Scientist: The target is a lipid/polyisoprenoid-binding YceI-like domain-containing protein from Bacteroidota.

Target sequence: MGYKKNHMKVRQPLAASLVIISLALAGNWNVDAVNAKINFSVKGPFGTVHGNFSGLKATIRFSENDLPGSSVSASIEAKTVSTGIGLRNRDLRKKEIWLNTDKYPLITFHSRKIEKAGTGYKALGDLTLKGTTRPVEISFTFNAKGDAGLFKGQFNIKRADYNVGNEGGSVGSIITIMLEVPVKK

Starting minibinder: MTYEKFLELFSKIFDENGESIDDLTDKELRKVWRPMKDSTPEEHNKTIRELFKNDAYIFIISDDAPDDD

The two are predicted to dock like this:
Amino acid sequence: MGYKKNHMKVRQPLAASLVIISLALAGNWNVDAVNAKINFSVKGPFGTVHGNFSGLKATIRFSENDLPGSSVSASIEAKTVSTGIGLRNRDLRKKEIWLNTDKYPLITFHSRKIEKAGTGYKALGDLTLKGTTRPVEISFTFNAKGDAGLFKGQFNIKRADYNVGNEGGSVGSIITIMLEVPVKK
Amino acid sequence: MTYEKFLELFSKIFDENGESIDDLTDKELRKVWRPMKDSTPEEHNKTIRELFKNDAYIFIISDDAPDDD
């Protein structure tokens, strides 16, 4: 009788668990994948070509007051590539020289460190594209309004580092990636 | 060259490379043709074959290309 009452009085583990759960969720943001923009550009032989991916799935922890506890894990399906030209989209998906999306279905990013950089932030992490993983730095800003927020990011990659297309020639070596990721608490 | 002659030559080079222009719309094909409409057949073929040799042919249409609506 008294021992059970004393055990019930020592329910502080439940309160500690509640605090741990609350702290674990403090920096969580829910991604609005429908309105996310994952855009890229590359120079073609006759000018710039723009494209995009869709279907972002991401786990984002971000608090400017806890950058060491902040992290990003994100994926997209490579087959969602769209450049507005049907032939190009098909060949980007299917050809081994391009994305070969049946063999390499996912493009992923996992942050290792998020840090302050100037008036914004950068996420240092690993990008996997076409089965090759390389370190990248994604520069980004975050603007919150109430329970909503917007991540805006940008970075470049060398397509040869990921074996995407031939080196040299008429297609530019640098792909510029531009990200707009709306989020909610 | 006329648009019809362009289609003949352009399609033949695509076929030679295991591709088909049927995957391009008429609007897209005209975007390729208009900058080349004063080209000779020889100039056209040299340009397009070079794009295939360099695996650049899928980037022949760019967002900076003239849009002659």
């Amino acid at each position: 009788m008294g021992y059970k009452k004393n055990h019930m009085k020592v329910r502080q583990p439940l309160a500690a668990s509640l605090v741990i759960i609350s702290l674990a969720l403090a920096g969580n943001w829910n991604v609005d994948a429908v309105n996310a923009k994952i855009n890229f550009s590359v120079k073609g032989p006759f000018g710039t070509v723009h494209g995009n991916f869709s279907g972002l799935k991401a786990t984002i922890r971000f608090s400017e007051n806890d950058l060491p506890g902040s992290s990003v894990s994100a994926s997209i399906e490579a087959k969602t590539v769209s450049t507005g030209i049907g032939l190009r989209n098909r060949d980007l998906r299917k050809k081994e020289i391009w994305l070969n999306t049946d063999k390499y279905p996912l493009i992923t990013f996992h942050s290792r460190k998020i840090e302050k950089a100037g008036t914004g932030y950068k996420a240092l992490g690993d990008l996997t594209l076409k089965g090759t993983t390389r370190p990248v730095e994604i520069s980004f800003t975050f603007n919150a309004k109430g329970d909503a927020g917007l991540f805006k990011g940008q970075f470049n990659i060398k397509r040869a580092d990921y074996n995407v297309g031939n080196e040299g020639g008429s297609v530019g070596s640098i792909i510029t990636i531009m990200l707009e990721v709306p989020v909610k608490k | 060259m006329t648009y019809e002659k362009f289609l003949e030559l352009f399609s033949k080079i695509f076929d030679e490379n295991g591709e088909s222009i049927d995957d391009l719309t008429d609007k897209e094909l005209r975007k390729v043709w208009r900058p080349m409409k004063d080209s000779t057949p020889e100039e056209h073929n040299k340009t397009i074959r070079e794009l295939f040799k360099n695996d650049a042919y899928i980037f022949i249409i760019s967002d900076d290309a003239p849009d002659d609506d």

Colleague: All structures and binding outcomes here are computed, and none is measured.

Scientist: The first trial gives the binder aspartate in place of Ala56 and asparagine in place of Ser62. Would it bind less well than the starting design?

Colleague: No, it is predicted to bind better and becomes the baseline. Both positions lie in the binder's long C-terminal loop. Ala56 only grazes the target, whereas aspartate rests against target Gly169 and Val171 and hydrogen-bonds to Ser170. Asn62 keeps serine's hydrogen bond to the target's Phe46 backbone and adds one to the Thr48 backbone. Either edit could be helping.

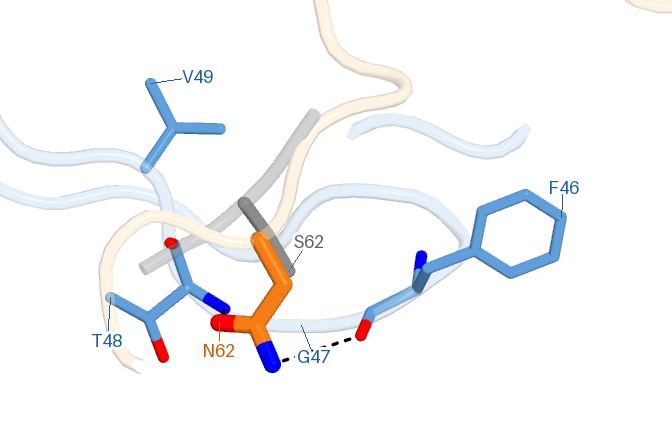
Asparagine in place of binder Ser62 near target Phe46 to Val49, with the old side chain gray, the new one orange and the target blue. These views use one predicted model apiece and draw its polar contacts as dashes; a bond that most other predictions lack is treated as absent in the text.

Scientist: I need a binder at least as good as that baseline. Does serine in place of Asp55, with threonine in place of Asp63, clear the bar?

Colleague: No, it is predicted to fall far short, with no reliable placement on the target. In the baseline, Asp55 touches target Ile97, while Asp63 pairs its backbone with target Thr48 and forms a salt bridge with Arg88. Losing that charge pairing may contribute.

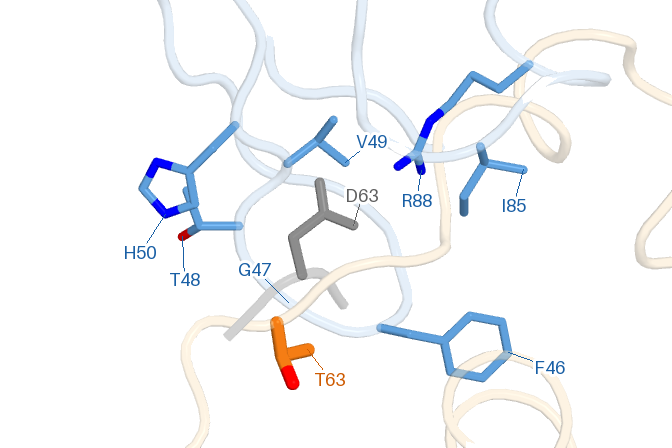
Threonine in place of binder Asp63, with target Phe46 to His50, Ile85 and Arg88.

Scientist: Does tyrosine in place of Glu28, with histidine in place of Tyr57, compromise recognition?

Colleague: Yes, predicted recognition is badly compromised, and the binder's position becomes uncertain. Glu28, in the second helix, normally leans on target Ile85. Tyr57 hydrogen-bonds to target Asp91 and Lys95, which the shorter histidine may be unable to reach.

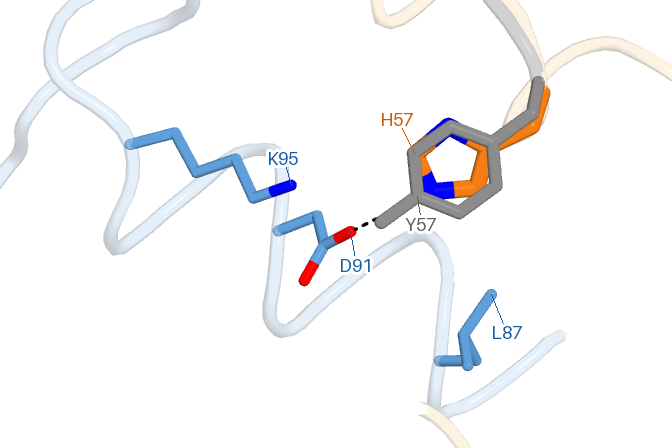
Histidine in place of binder Tyr57, with target Leu87, Asp91 and Lys95.

Scientist: What happens to binding with valine in place of Pro35 and methionine in place of Ile60?

Colleague: It is predicted to go up, so both edits join the baseline. Position 35 in the second helix and position 60 in the loop touch target Phe46 before and after. Binder Thr47 and Leu51 now reach that ring too, and Ile58 regains a backbone hydrogen bond to target Arg88, though some contacts from positions 62 to 64 go. I suspect a snugger hydrophobic fit around Phe46, since valine removes proline's backbone constraint and methionine is flexible.

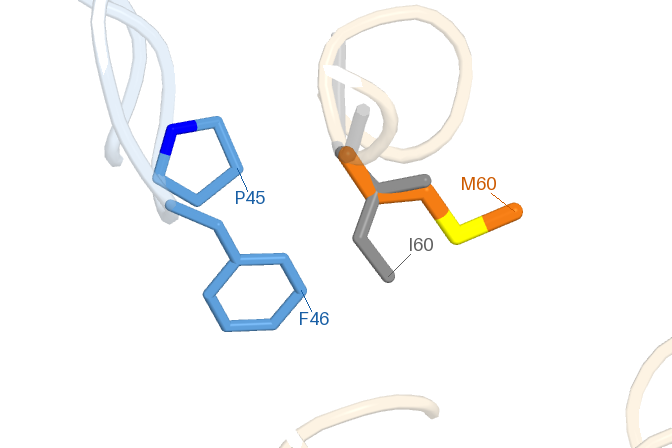
Methionine in place of binder Ile60, with target Pro45 and Phe46.

Scientist: With isoleucine in place of Phe59 and tryptophan in place of Asn62, would binding suffer?

Colleague: Yes, severely in the prediction, which finds no convincing complex. Phe59 nestles among target Val42, Val49, Arg88, Leu92, Trp98 and Val171, a largely hydrophobic pocket that isoleucine may underfill. Tryptophan may also be too bulky for the spot beside target Phe46 and Gly47.

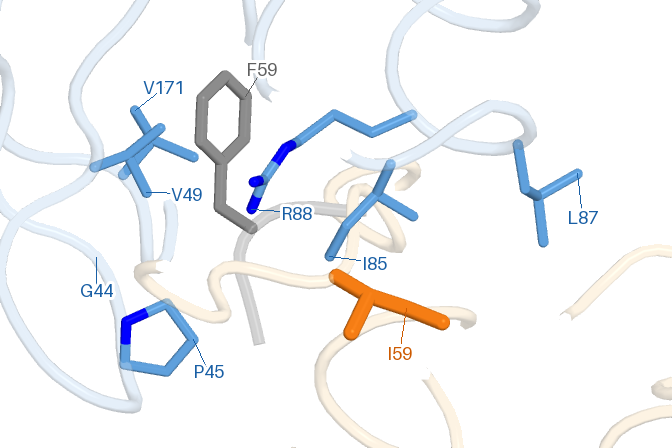
Isoleucine in place of binder Phe59, with nearby target residues including Val49, Arg88 and Val171.

Scientist: Would a variant with proline in place of Glu28 and leucine in place of Phe59 bind less well than the baseline?

Colleague: Yes, far less well by prediction, again without a dependable binding position. Leucine stays hydrophobic but lacks the broad ring that meets target Val49 and Trp98. Proline could also distort the helix facing target Ile85, so the ring's importance remains an inference.

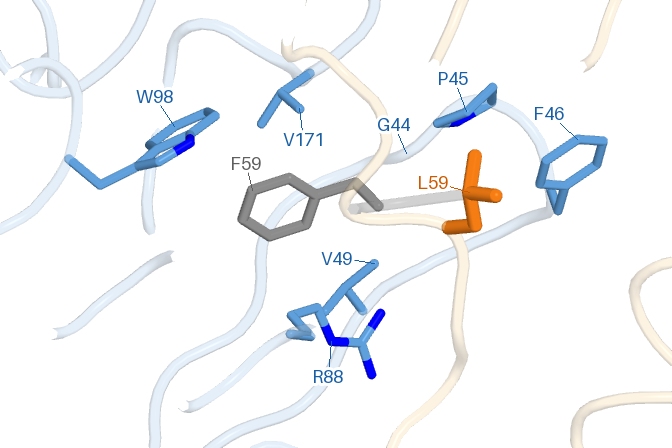
Leucine in place of binder Phe59, with nearby target residues including Val49, Arg88, Trp98 and Val171.

Scientist: Does methionine in place of Leu51, with tyrosine in place of Asp64, at least match the baseline?

Colleague: No, predicted binding falls well below it. Met51, in the third helix, keeps leucine's contacts with target Pro45 and Phe46. Tyr64, however, gives up aspartate's hydrogen bonds to target Thr48 and merely brushes His50. Binder Asp63 also loses its backbone pairing with Thr48, suggesting that the loop loosens from this target strand.

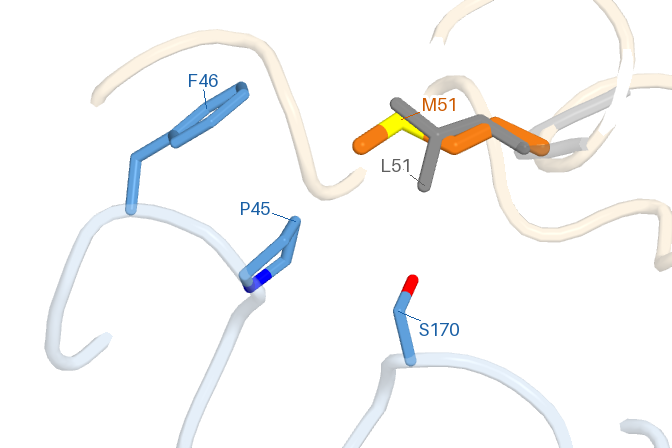
Methionine in place of binder Leu51, with target Pro45, Phe46 and Ser170.

Scientist: Is recognition compromised by methionine in place of Tyr57 and leucine in place of Asn62?

Colleague: Yes, the modelled loss is large. Methionine has no hydroxyl to bond with target Asp91 and Lys95, and finds no lasting contact. Leucine still lies against target Phe46 and Gly47, but its side chain cannot hydrogen-bond to the backbone there. Binder Asp63 loses bonds to target Thr48 and His50 as well. Both sites seem to prefer polar groups.

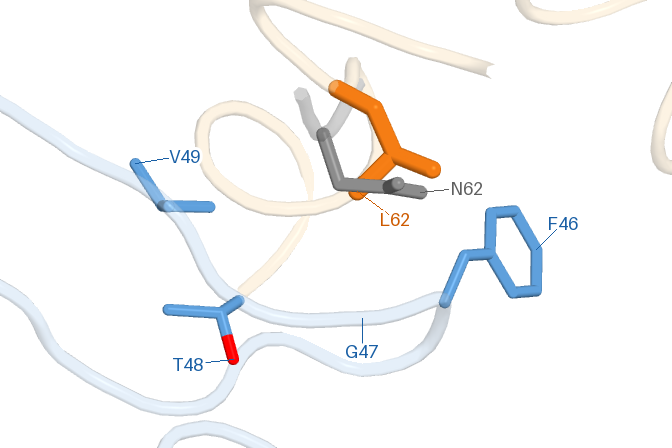
Leucine in place of binder Asn62, with target Phe46 to Val49.

Scientist: How does binding change with aspartate in place of Glu28 and methionine in place of Leu51?

Colleague: It is expected to drop sharply. Aspartate keeps the charge but, being shorter, hardly reaches target Ile85. Met51 again holds its contacts, while binder Leu24, Thr47 and Asn54 lose theirs with target Leu87, Phe46 and Gly169, respectively. The helices may shift, though either edit could be responsible.

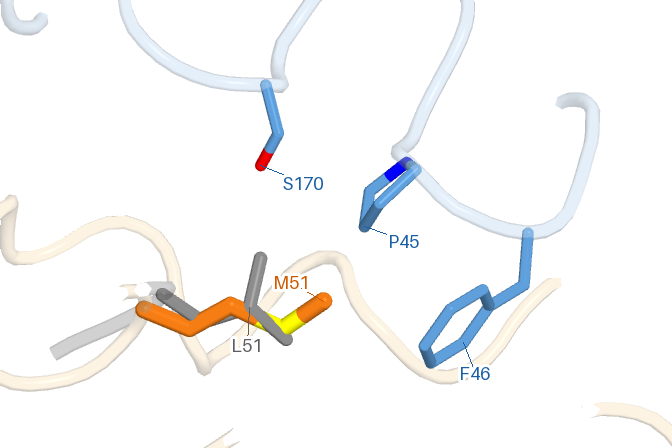
Methionine in place of binder Leu51, with target Pro45, Phe46 and Ser170.

Scientist: Would binding suffer with histidine in place of Glu28 and leucine in place of Ile61?

Colleague: Yes, it is predicted to weaken. Both new residues still touch target Ile85, and Leu61 keeps the backbone hydrogen bond to target Arg88, so their own contacts don't explain it. Elsewhere, binder Asp23 loses its salt bridge with target Arg90, Leu24 leaves target Leu87, and Leu51 leaves target Phe46. Binder Val32 newly meets Phe46, apparently without compensating.

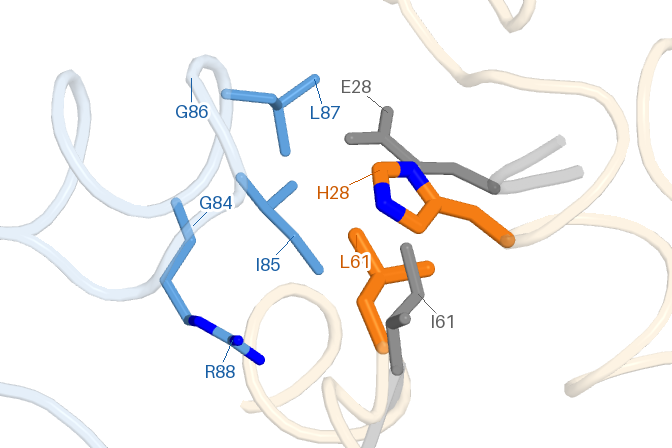
Leucine in place of binder Ile61 and histidine in place of Glu28, with target Gly84 to Arg88.

Scientist: Would aspartate in place of Phe14, with valine in place of Glu28, bind less well than the baseline?

Colleague: Yes, much less well in the model, which cannot place the binder with confidence. Phe14, in the first helix, only skims target Leu87, so a charge there might instead disturb the binder's fold. Valine is short and poorly suited to helices, and may not preserve glutamate's contact with target Ile85.

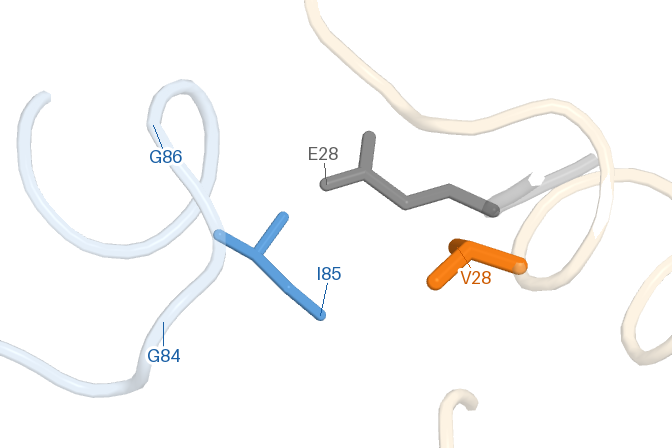
Valine in place of binder Glu28, with target Gly84, Ile85 and Gly86.

Scientist: Does glutamate in place of Asp23, with proline in place of Asn54, clear the baseline's bar?

Colleague: No, it is predicted to miss by a wide margin, with no trustworthy bound arrangement. Asp23, in a loop, touches target Leu87 and pairs with Arg90; glutamate keeps that charge but lengthens the reach. Asn54, in the third helix, contacts target Gly169 and makes a backbone hydrogen bond to Asn166. Proline's rigid ring could disrupt that geometry.

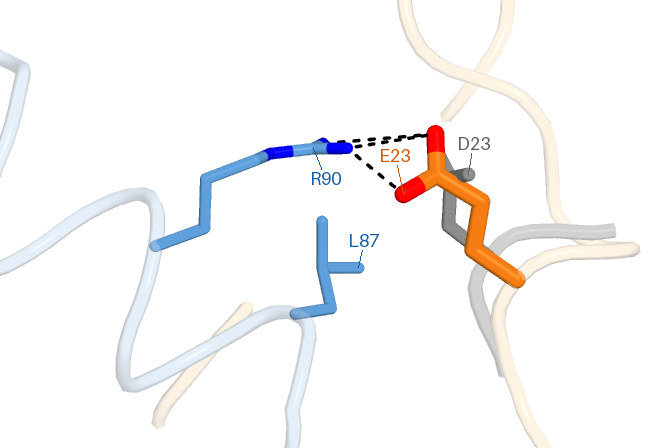
Glutamate in place of binder Asp23, with target Leu87 and Arg90.

Scientist: Do isoleucine in place of Asp55 and glutamine in place of Ile58 compromise recognition?

Colleague: Yes, computed recognition deteriorates greatly, leaving the complex ill-defined. Asp55 lies beside target Ile97, while Ile58 fits against target Arg88, Asp91, Leu92 and Trp98. A polar amide probably suits the greasy Leu92 and Trp98 surface poorly, although position 55 may share the blame.

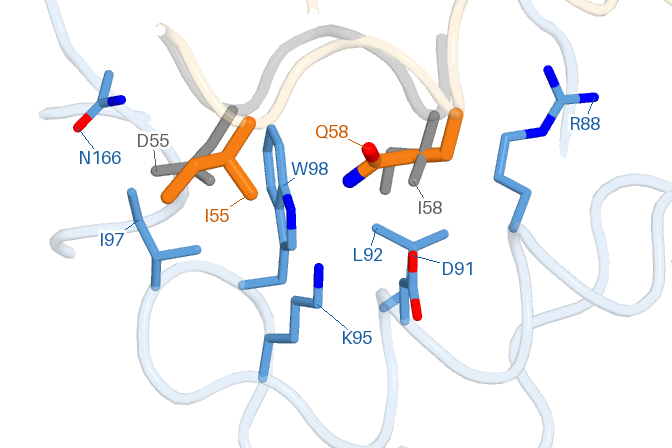
Glutamine in place of binder Ile58 and isoleucine in place of Asp55, with target residues including Arg88, Leu92, Ile97 and Trp98.

Scientist: What happens with serine in place of Asn62 and glutamate in place of Asp67?

Colleague: Predicted binding rises, and this becomes the baseline. Serine, the original residue, keeps the hydrogen bond to the target's Phe46 backbone and the contact with Gly47, while no longer pressing against Phe46. Position 67 has no persistent target contact either way. The contacts don't explain the gain.

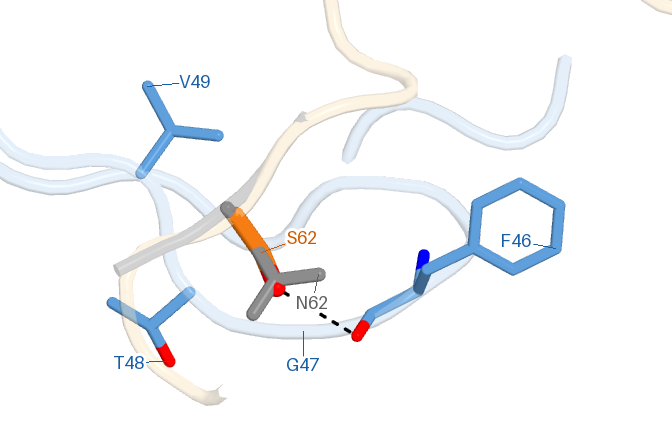
Serine in place of binder Asn62, with target Phe46 to Val49.

Scientist: With aspartate in place of Glu19 and histidine in place of Ser62, would binding suffer?

Colleague: Yes, the predicted decline is steep. Glu19, in a loop, forms a salt bridge with target Arg90, despite the like charge of Asp91 nearby; the shorter aspartate loses touch with the target. His62 retains the bond to the target's Phe46 backbone but adds bulk. Binder Asp55 gains a salt bridge with target Lys95, which seems not to offset the changes.

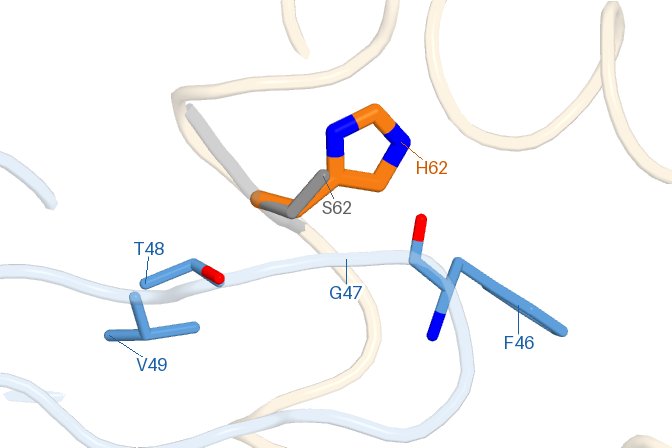
Histidine in place of binder Ser62, with target Phe46 to Val49.

Scientist: Would glycine in place of Asp55 and alanine in place of Asp56 bind less well than the baseline?

Colleague: No, about as well by prediction, so the baseline stays. Asp55 only grazes the target by now, and glycine just brushes target Trp98. Alanine surrenders Asp56's hydrogen bonds to target Ser170 and its contact with Gly169. Those interactions appear dispensable, at least alongside Gly55.

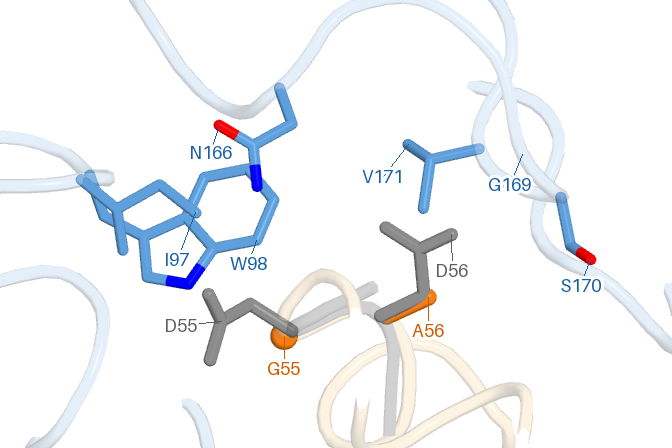
Alanine in place of binder Asp56 and glycine in place of Asp55, with target residues including Trp98, Gly169, Ser170 and Val171.

Scientist: Which design is best overall?

Colleague: The one carrying valine in place of Pro35, aspartate in place of Ala56, methionine in place of Ile60 and glutamate in place of Asp67. It is predicted to bind far better than the starting design, through a confidently modelled interface.

Final sequence: MTYEKFLELFSKIFDENGESIDDLTDKELRKVWRVMKDSTPEEHNKTIRELFKNDDYIFMISDDAPEDD

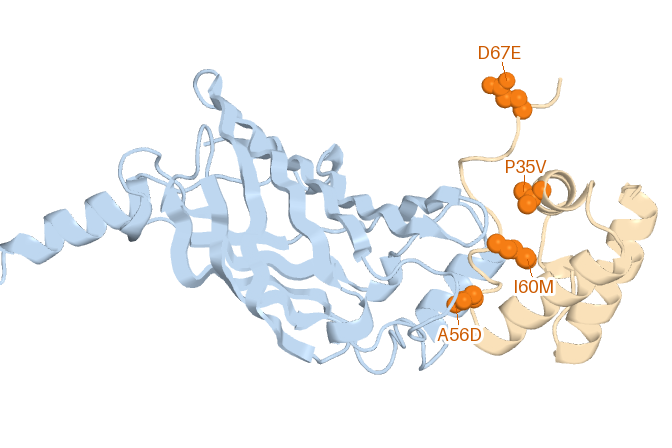
The whole final complex, with the target pale blue, the binder pale orange and side chains that differ from the start as orange spheres.

Scientist: What does this target want from a binder?

Colleague: Every trial pairs edits, so single-position preferences are inferred. The predictions favor a loop with aromatic Phe59 in the pocket around target Val49 and Trp98, hydrophobic Ile58 beside it, and Tyr57 bonding to target Asp91 and Lys95. They favor hydrophobic binder residues at 35, 51 and 60 around target Phe46, a small polar residue at 62, and aspartates at 63 and 64 along target Thr48 and His50.

They also favor keeping binder Glu19 and Asp23 near target Arg90, and Glu28 and Ile61 against target Ile85. Positions 55 and 56 tolerate glycine and alanine together. The predictions argue against shrinking Phe59, making 58 polar, putting bulky side chains at 62 or 64, adding helical prolines, or assuming that aspartate and glutamate are interchangeable where they touch the target.